The binder lays two of its helices, helix 2 and helix 4, across a helical face of the target, an HPt domain-containing protein from Rhodobacterales. The middle of that face is greasy, with several phenylalanines, and acidic and basic side chains surround it. HPt domains are known for relaying phosphoryl groups in bacterial signalling. Structures and outcomes alike are computed, not measured: each verdict on binding reflects how favorably a structure prediction model rates the variant's interface.

Target sequence: MGQIYQICAGQAVAVGVDYEVIRNLKTAVGEAQYEEIAEAAAFNLADRLGRLERALREGDLTMTYRHALNICGVASQIGLVDVAKVASDVMTCTREGNMEGLSAVIGRLNRVAEASLFSVFELEA

Starting binder, the first parent sequence: GPSIEELADLIIDPNKRHIVFRRLMRDKDGVRIARQILPVLYRRLADPSLSGEERGNIEEAIFVAEMALDLRIRGDALRRRLERGEPPR

Co-folded model of the target and the binder:
Amino acid sequence: MGQIYQICAGQAVAVGVDYEVIRNLKTAVGEAQYEEIAEAAAFNLADRLGRLERALREGDLTMTYRHALNICGVASQIGLVDVAKVASDVMTCTREGNMEGLSAVIGRLNRVAEASLFSVFELEA
Amino acid sequence: GPSIEELADLIIDPNKRHIVFRRLMRDKDGVRIARQILPVLYRRLADPSLSGEERGNIEEAIFVAEMALDLRIRGDALRRRLERGEPPR
């Protein structure tokens, strides 16, 4: 998905967020309902990231995988395509038992999630 | 409105945490409130008698509060730049 966004350079596509998904959602439910959905998703992402960090610290790979899956789904719903991509990488690292990579990928997920949420909440006019 | 200690109680509770997150993101004083909640959460986390579940709930609350604080700090700073006519990034 990120490479597709670069290929479609004729449209103003921010790296990491698919604003077409956001526009379609706003059209479907209206601005006020979109704002409620986006806020609930932001909370869900922040909360699940905290739970993911806890699961990693506890060595609970089952819950690490499940939180990453949830994060991927919520992010996709509101167009946070880089968050979804990195969450999928967490799932892959967990499934493959790549423990050295797992901590690094979760760190990247946290940073990408914060940057993506900032882009959606603070730059939207 | 609720005291800082009451907000800490709410954000620690996984079922009520969303209420505090919403307050931090929407309240004009959200940055100040988050900065007041976080020391309380860290103080409670330092309690050696915590169960694993209690510790986990506090750690999750801290993560959520810190995320909200970071988003608000960056957002408030950007809005001030835009008010001065600077372009967004």

In the starting model, binder helix 2 sets F21 against target A42 and F43, with R17 bridging to target D47 and both R22 and R26 bridging to target E36 and E39. Binder helix 4 runs F63, V64, M67, L71 and L78 along the greasy strip from target L49 to F118. Around them, binder E53 and E60 pair with target R54, E59 with R57, R74 with E114, and R79 with E122. Binder D70 sits close to target E114, which has the same charge.

L78K, binder against the target: a predicted tie with the parent sequence. L78 lies late in helix 4 and packs on target F118; the lysine packs on target A125 instead. This edge probably tolerates the swap because a lysine's long carbon chain can still make nonpolar contact. The mutation is not carried forward.

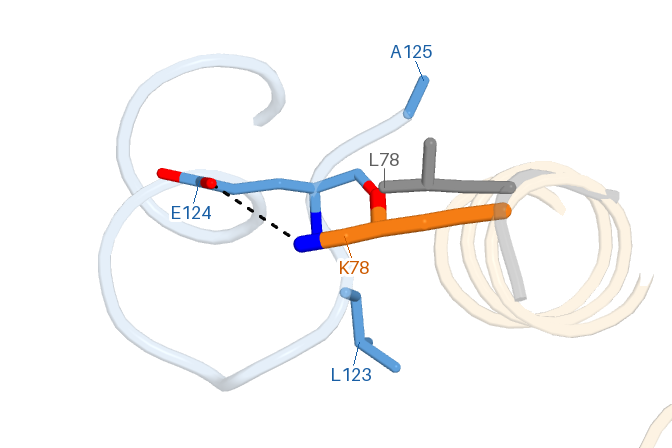
L78K with the old binder laid onto the new pose: old side chain gray, new one orange, target residues L123, E124 and A125 blue. In every panel, a dashed line is a polar contact in that particular model; only those that persist from model to model count as bonds in the text.

According to the prediction, F63Y makes the binder far worse at holding the target. F63, in helix 4, packs on target L49, G50, E53 and N110. The tyrosine keeps most of that packing, adds A46 and gains an H-bond to N110, but the pose shifts. The likely cost is the extra hydroxyl, which brings bulk and polarity to a place already filled by a plain ring. The parent sequence stays.

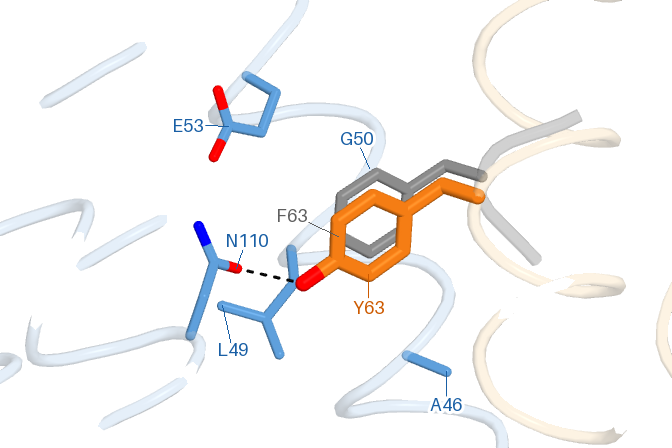
F63Y in helix 4, beside target A46, L49, G50, E53 and N110.

The F21H/R26E/D70I combination severely compromises predicted affinity for the target. In the parent sequence, F21 packs on target A42 and F43, R26 bridges to E36 and E39, and D70 lies against like-charged E114. The variant's own placement is too uncertain to read new contacts from. R26E does put a negative charge where the parent sequence's arginine meets two target glutamates, a plausible source of trouble, but the three mutations are not separated. None is kept.

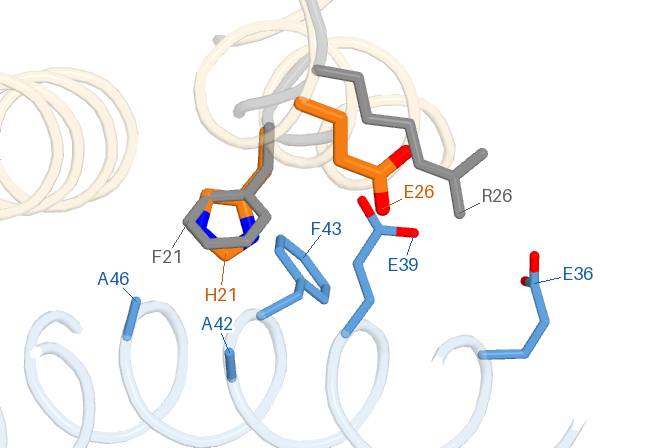
F21H and R26E, with the variant laid onto the earlier pose, near target E36, E39, A42, F43 and A46.

In the event of D70Y/L71D/L78F, predicted affinity for the target drops sharply. All three positions are in helix 4: D70 packs on target E114, L71 on L117 and F118, and L78 on F118. The model gives no dependable new pose. L71D is a reasonable suspect, since it puts a charge where a greasy side chain meets greasy target residues, though its share can't be isolated. The parent sequence is unchanged.

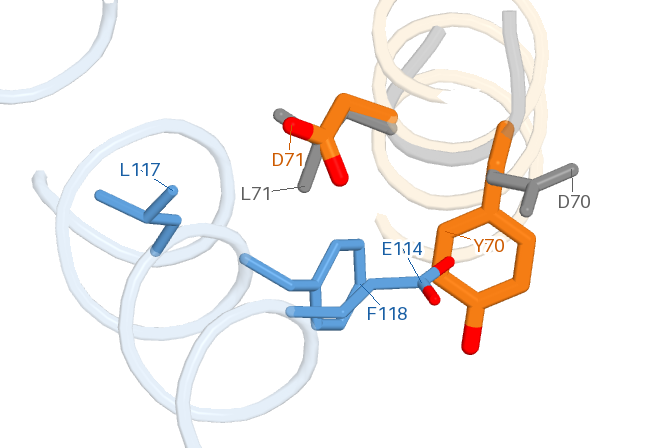
D70Y and L71D, with the variant laid onto the earlier pose, near target E114, L117 and F118.

Once the F21V/L71I/R89I variant is adopted, the binder is predicted to bind the target much more loosely. F21 and L71 are the greasy contacts on target A42/F43 and L117/F118; R89, at the tail end, has no steady contact. Again the new pose is unreliable. Valine is smaller than phenylalanine and has no ring, so lost packing at F21 may contribute, but the set can't be split. It is dropped.

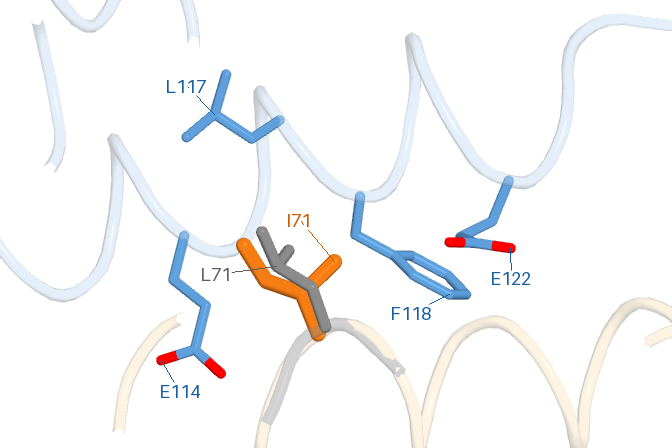
L71I, with the variant laid onto the earlier pose, near target E114, L117, F118 and E122.

G56M/F63L/L78V, binder against the target: a large predicted regression from the parent sequence. G56 only grazes target R54, F63 packs on L49, G50, E53 and N110, and L78 packs on F118. The variant's contacts can't be trusted. Losing the ring at F63 could leave that packing incomplete, but G56M and L78V change at the same time. The parent sequence stays.

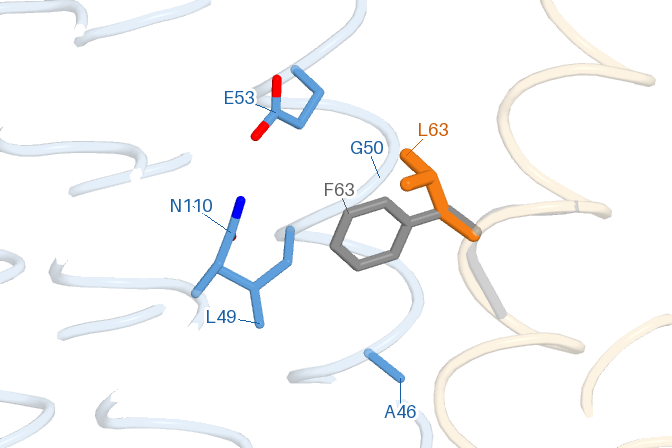
F63L, with the variant laid onto the earlier pose, near target A46, L49, G50, E53 and N110.

According to the prediction, R74H makes the binder better at holding the target. R74 in helix 4 bridges to target E114 and packs on F118. The histidine gives up that bridge, keeps F118, and adds packing and an H-bond to target E122. The pose shifts, and elsewhere binder N57 gains an H-bond to target R54. The shorter, aromatic side chain may simply suit the space between F118 and E122 better. R74H is carried forward into the new parent sequence.

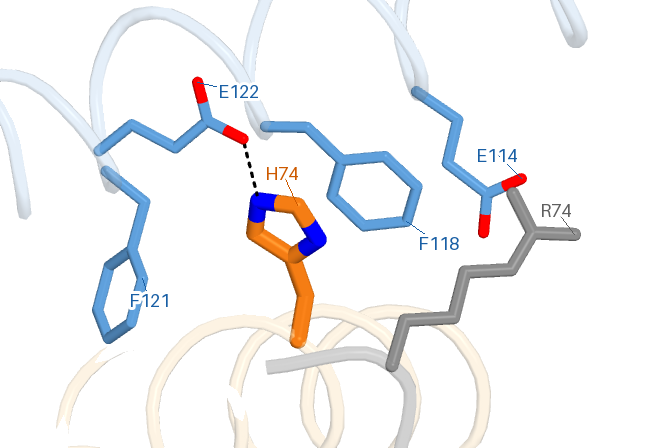
R74H in helix 4, near target E114, F118, F121 and E122.

The P14T/D70S/L71Y combination greatly compromises predicted affinity for the target. T14 grazes target R51 just as P14 does. S70 removes the like charge near target E114 and gains an H-bond to it, while Y71 holds L117 and F118 and adds F121. Yet H74 loses its packing and H-bond to target E122. The larger tyrosine may disturb its neighbors, though the model doesn't single it out. All three mutations are left behind.

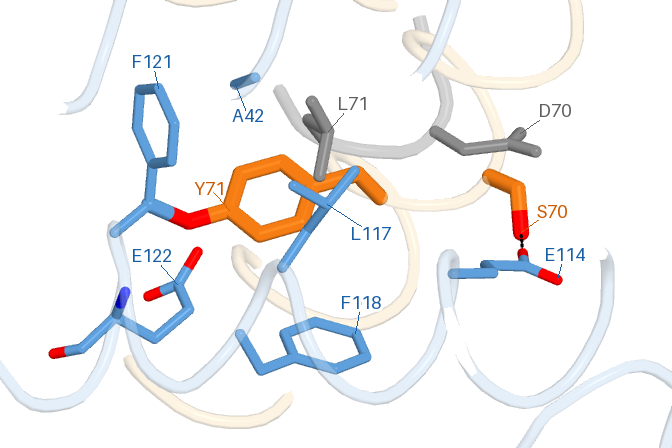
D70S and L71Y in helix 4, near target A42, E114, L117, F118, F121 and E122.

In the event of D29N, predicted affinity for the target stays put. D29 sits in a loop after helix 2 and has no steady contact with the target, and neither does the asparagine. With nothing touching the target before or after, removing this charge has little to act on. The parent sequence, with R74H, stays.

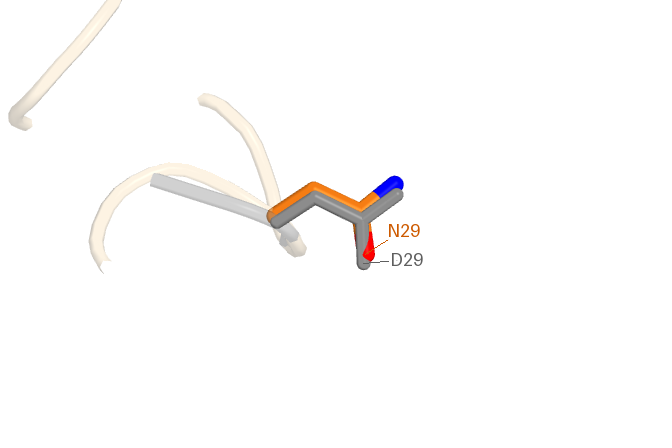
D29N in its loop, with no target residue close enough to be drawn.

Once the E59L/F63L/M67F variant is adopted, the binder is predicted to bind the target far more loosely. In helix 4, E59 bridges to target R57, F63 packs on L49, G50 and N110, and M67 packs on A46 and E114. No trustworthy pose emerges. The variant removes both a charge pair and the F63 ring, so either could matter, and it says little about M67F by itself. None is kept.

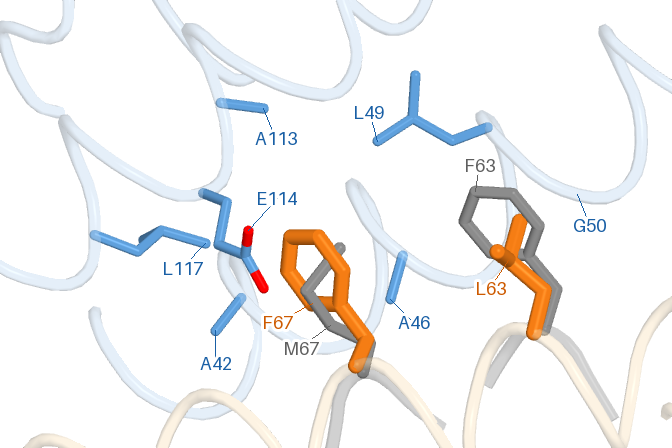
F63L and M67F, near target A42, A46, L49, G50, A113, E114 and L117.

R22N, binder against the target: a large predicted regression from the parent sequence. R22, in helix 2, bridges to target E36 and E39. N22 makes no steady contact, and neighboring R26 also loses its bridge to E36. Here the mutation stands alone, so the drop belongs to it: asparagine is shorter and uncharged, and can't replace the arginine's charge pairing. R22 is retained.

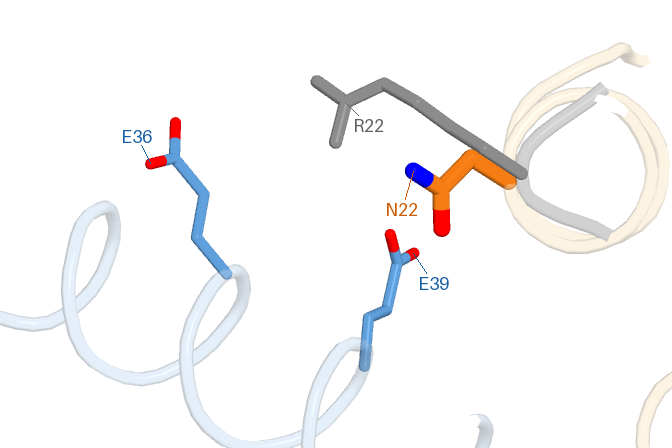
R22N in helix 2, near target E36 and E39.

According to the prediction, P14A/R17K/F21G makes the binder much worse at holding the target. A14 still only grazes target R51, and K17 keeps the bridge to D47 and the packing on F43. G21, however, barely meets F43, where F21 packs on both A42 and F43. The pose shifts and R22 loses its bridges to E36 and E39. The missing side chain at position 21 is the clearest loss, though not an isolated one. The parent sequence stays.

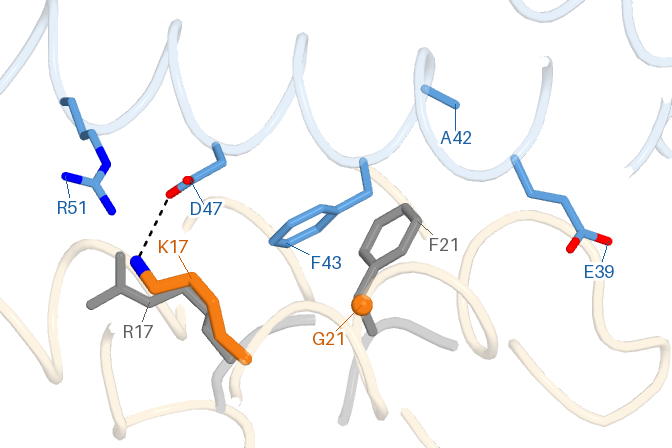
R17K and F21G in helix 2, near target E39, A42, F43, D47 and R51.

The R17I/R26M/L78N combination severely compromises predicted affinity for the target. I17 still packs on target F43 but drops the bridge to D47; M26 trades its bridges to E36 and E39 for packing on F121; N78 packs on F118 and forms an H-bond to E122. The pose shifts, and R22 loses its bridge to E36. Swapping two arginines for uncharged side chains beside acidic residues is the likeliest problem. None is carried forward.

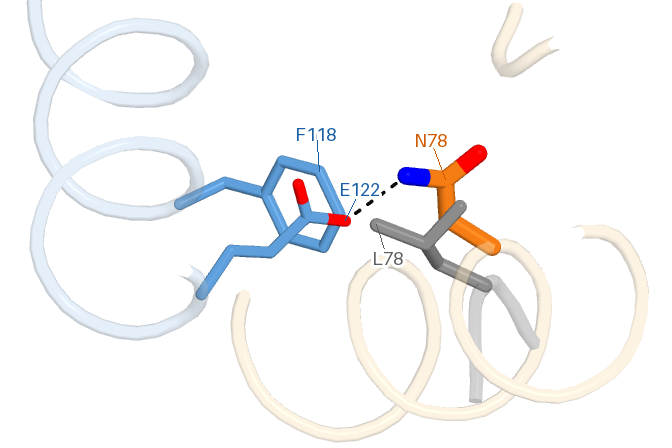
L78N, with the old binder laid onto the new pose, near target F118 and E122.

In the event of R17Y/E53W/F63V, predicted affinity for the target falls steeply. R17 packs on target F43 and bridges to D47, E53 grazes R54, and F63 packs on L49, G50 and N110. The new contacts are too uncertain to describe. The variant loses the charge at R17 and the ring at F63 together, and either may hurt. The parent sequence is unchanged.

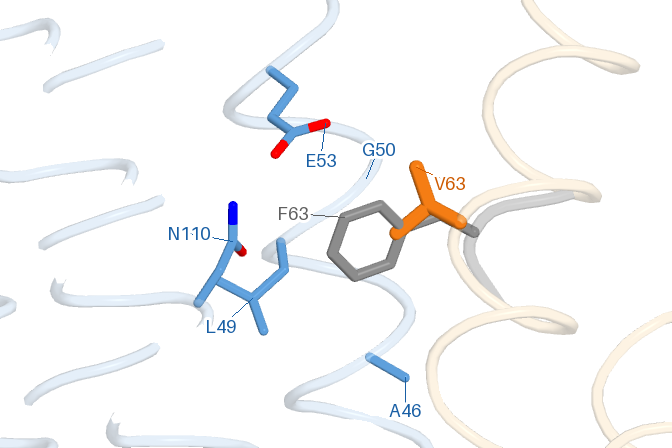
F63V in helix 4, near target A46, L49, G50, E53 and N110.

Once the E59K/L82E/P88S variant is adopted, the binder is predicted to bind the target as before. K59 turns a salt bridge with target R57 into a like-charge neighbor, E82 grazes A125 as L82 does, and position 88 makes no steady contact either way. The E59–R57 pair probably contributes little, although small opposing effects could cancel. The mutations are not kept.

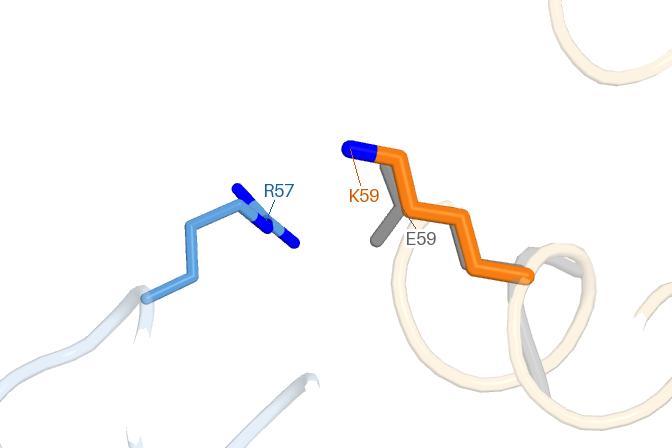
E59K in helix 4, near target R57.

E59D/L71I/R89Y, binder against the target: a large predicted regression from the parent sequence. D59 keeps the bridge to target R57, I71 still packs on L117 and F118, and position 89 remains without steady contact. The pose shifts, but these contacts don't explain the size of the drop. The parent sequence stays.

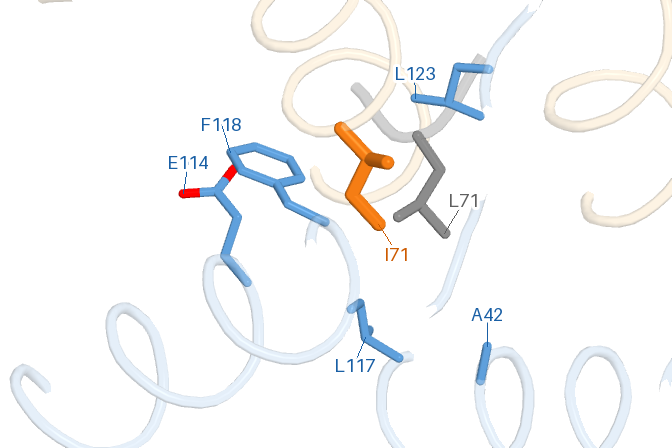
L71I in helix 4, near target A42, E114, L117, F118 and L123.

According to the prediction, R23Y/M67F/D70R makes the binder better at holding the target. Position 23, in helix 2, has no steady contact before or after. F67 keeps target A46 and E114 and adds L49 and L117, while R70 replaces a like charge beside E114 with a salt bridge. Binder N57 loses its H-bond to R54. Wider greasy packing and corrected charge both plausibly help, but their shares are unknown. All three mutations are carried forward.

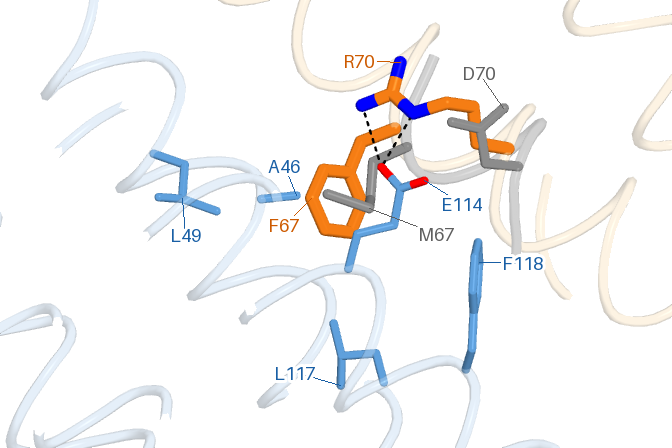
M67F and D70R in helix 4, near target A46, L49, E114, L117 and F118.

This last variant is the overall best, predicted to bind better than the starting design, and its modelled interface is confident. It combines R74H with R23Y, M67F and D70R.

Final binder: GPSIEELADLIIDPNKRHIVFRYLMRDKDGVRIARQILPVLYRRLADPSLSGEERGNIEEAIFVAEFALRLRIHGDALRRRLERGEPPR

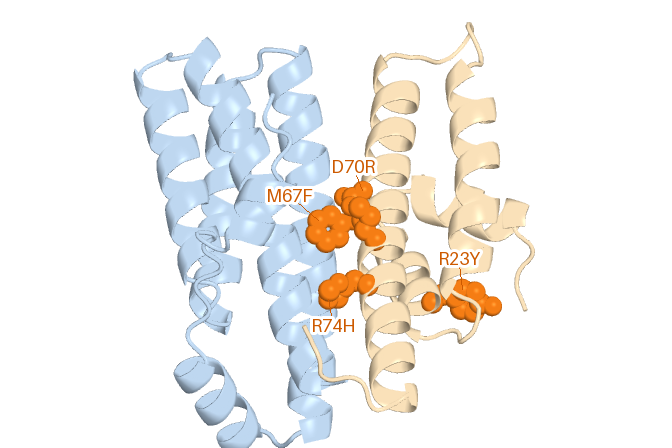
The whole final complex, target pale blue and binder pale orange, with the side chains that differ from the start as orange spheres.

The predictions favor a binder that fills the target's greasy strip and answers its acidic residues with positive charge. At position 63, keep phenylalanine: tyrosine alone is costly, and leucine and valine appear only in failing combinations. Position 67 can take phenylalanine, which spans target A46, L49, E114 and L117, but only alongside suitable partners. Positions 21 and 71 are best left as phenylalanine and leucine, since every variant that changes them does much worse, always with other mutations present.

For charge, R22 matters on the evidence of a single mutation. R17 and R26 look valuable opposite D47 and the E36/E39 pair, with less certainty; R26 carries the E36/E39 bridges in the final model. Near target E114, arginine at position 70 is favored over the original aspartate, within its combination. Histidine at 74 suits F118 and E122, and that gain is its own.

Position 78 tolerates lysine, and D29 tolerates asparagine. The things to avoid are trimming the aromatic contacts, stripping arginines that face target acids, and trusting a new H-bond to make up for a disturbed fit, as F63Y shows.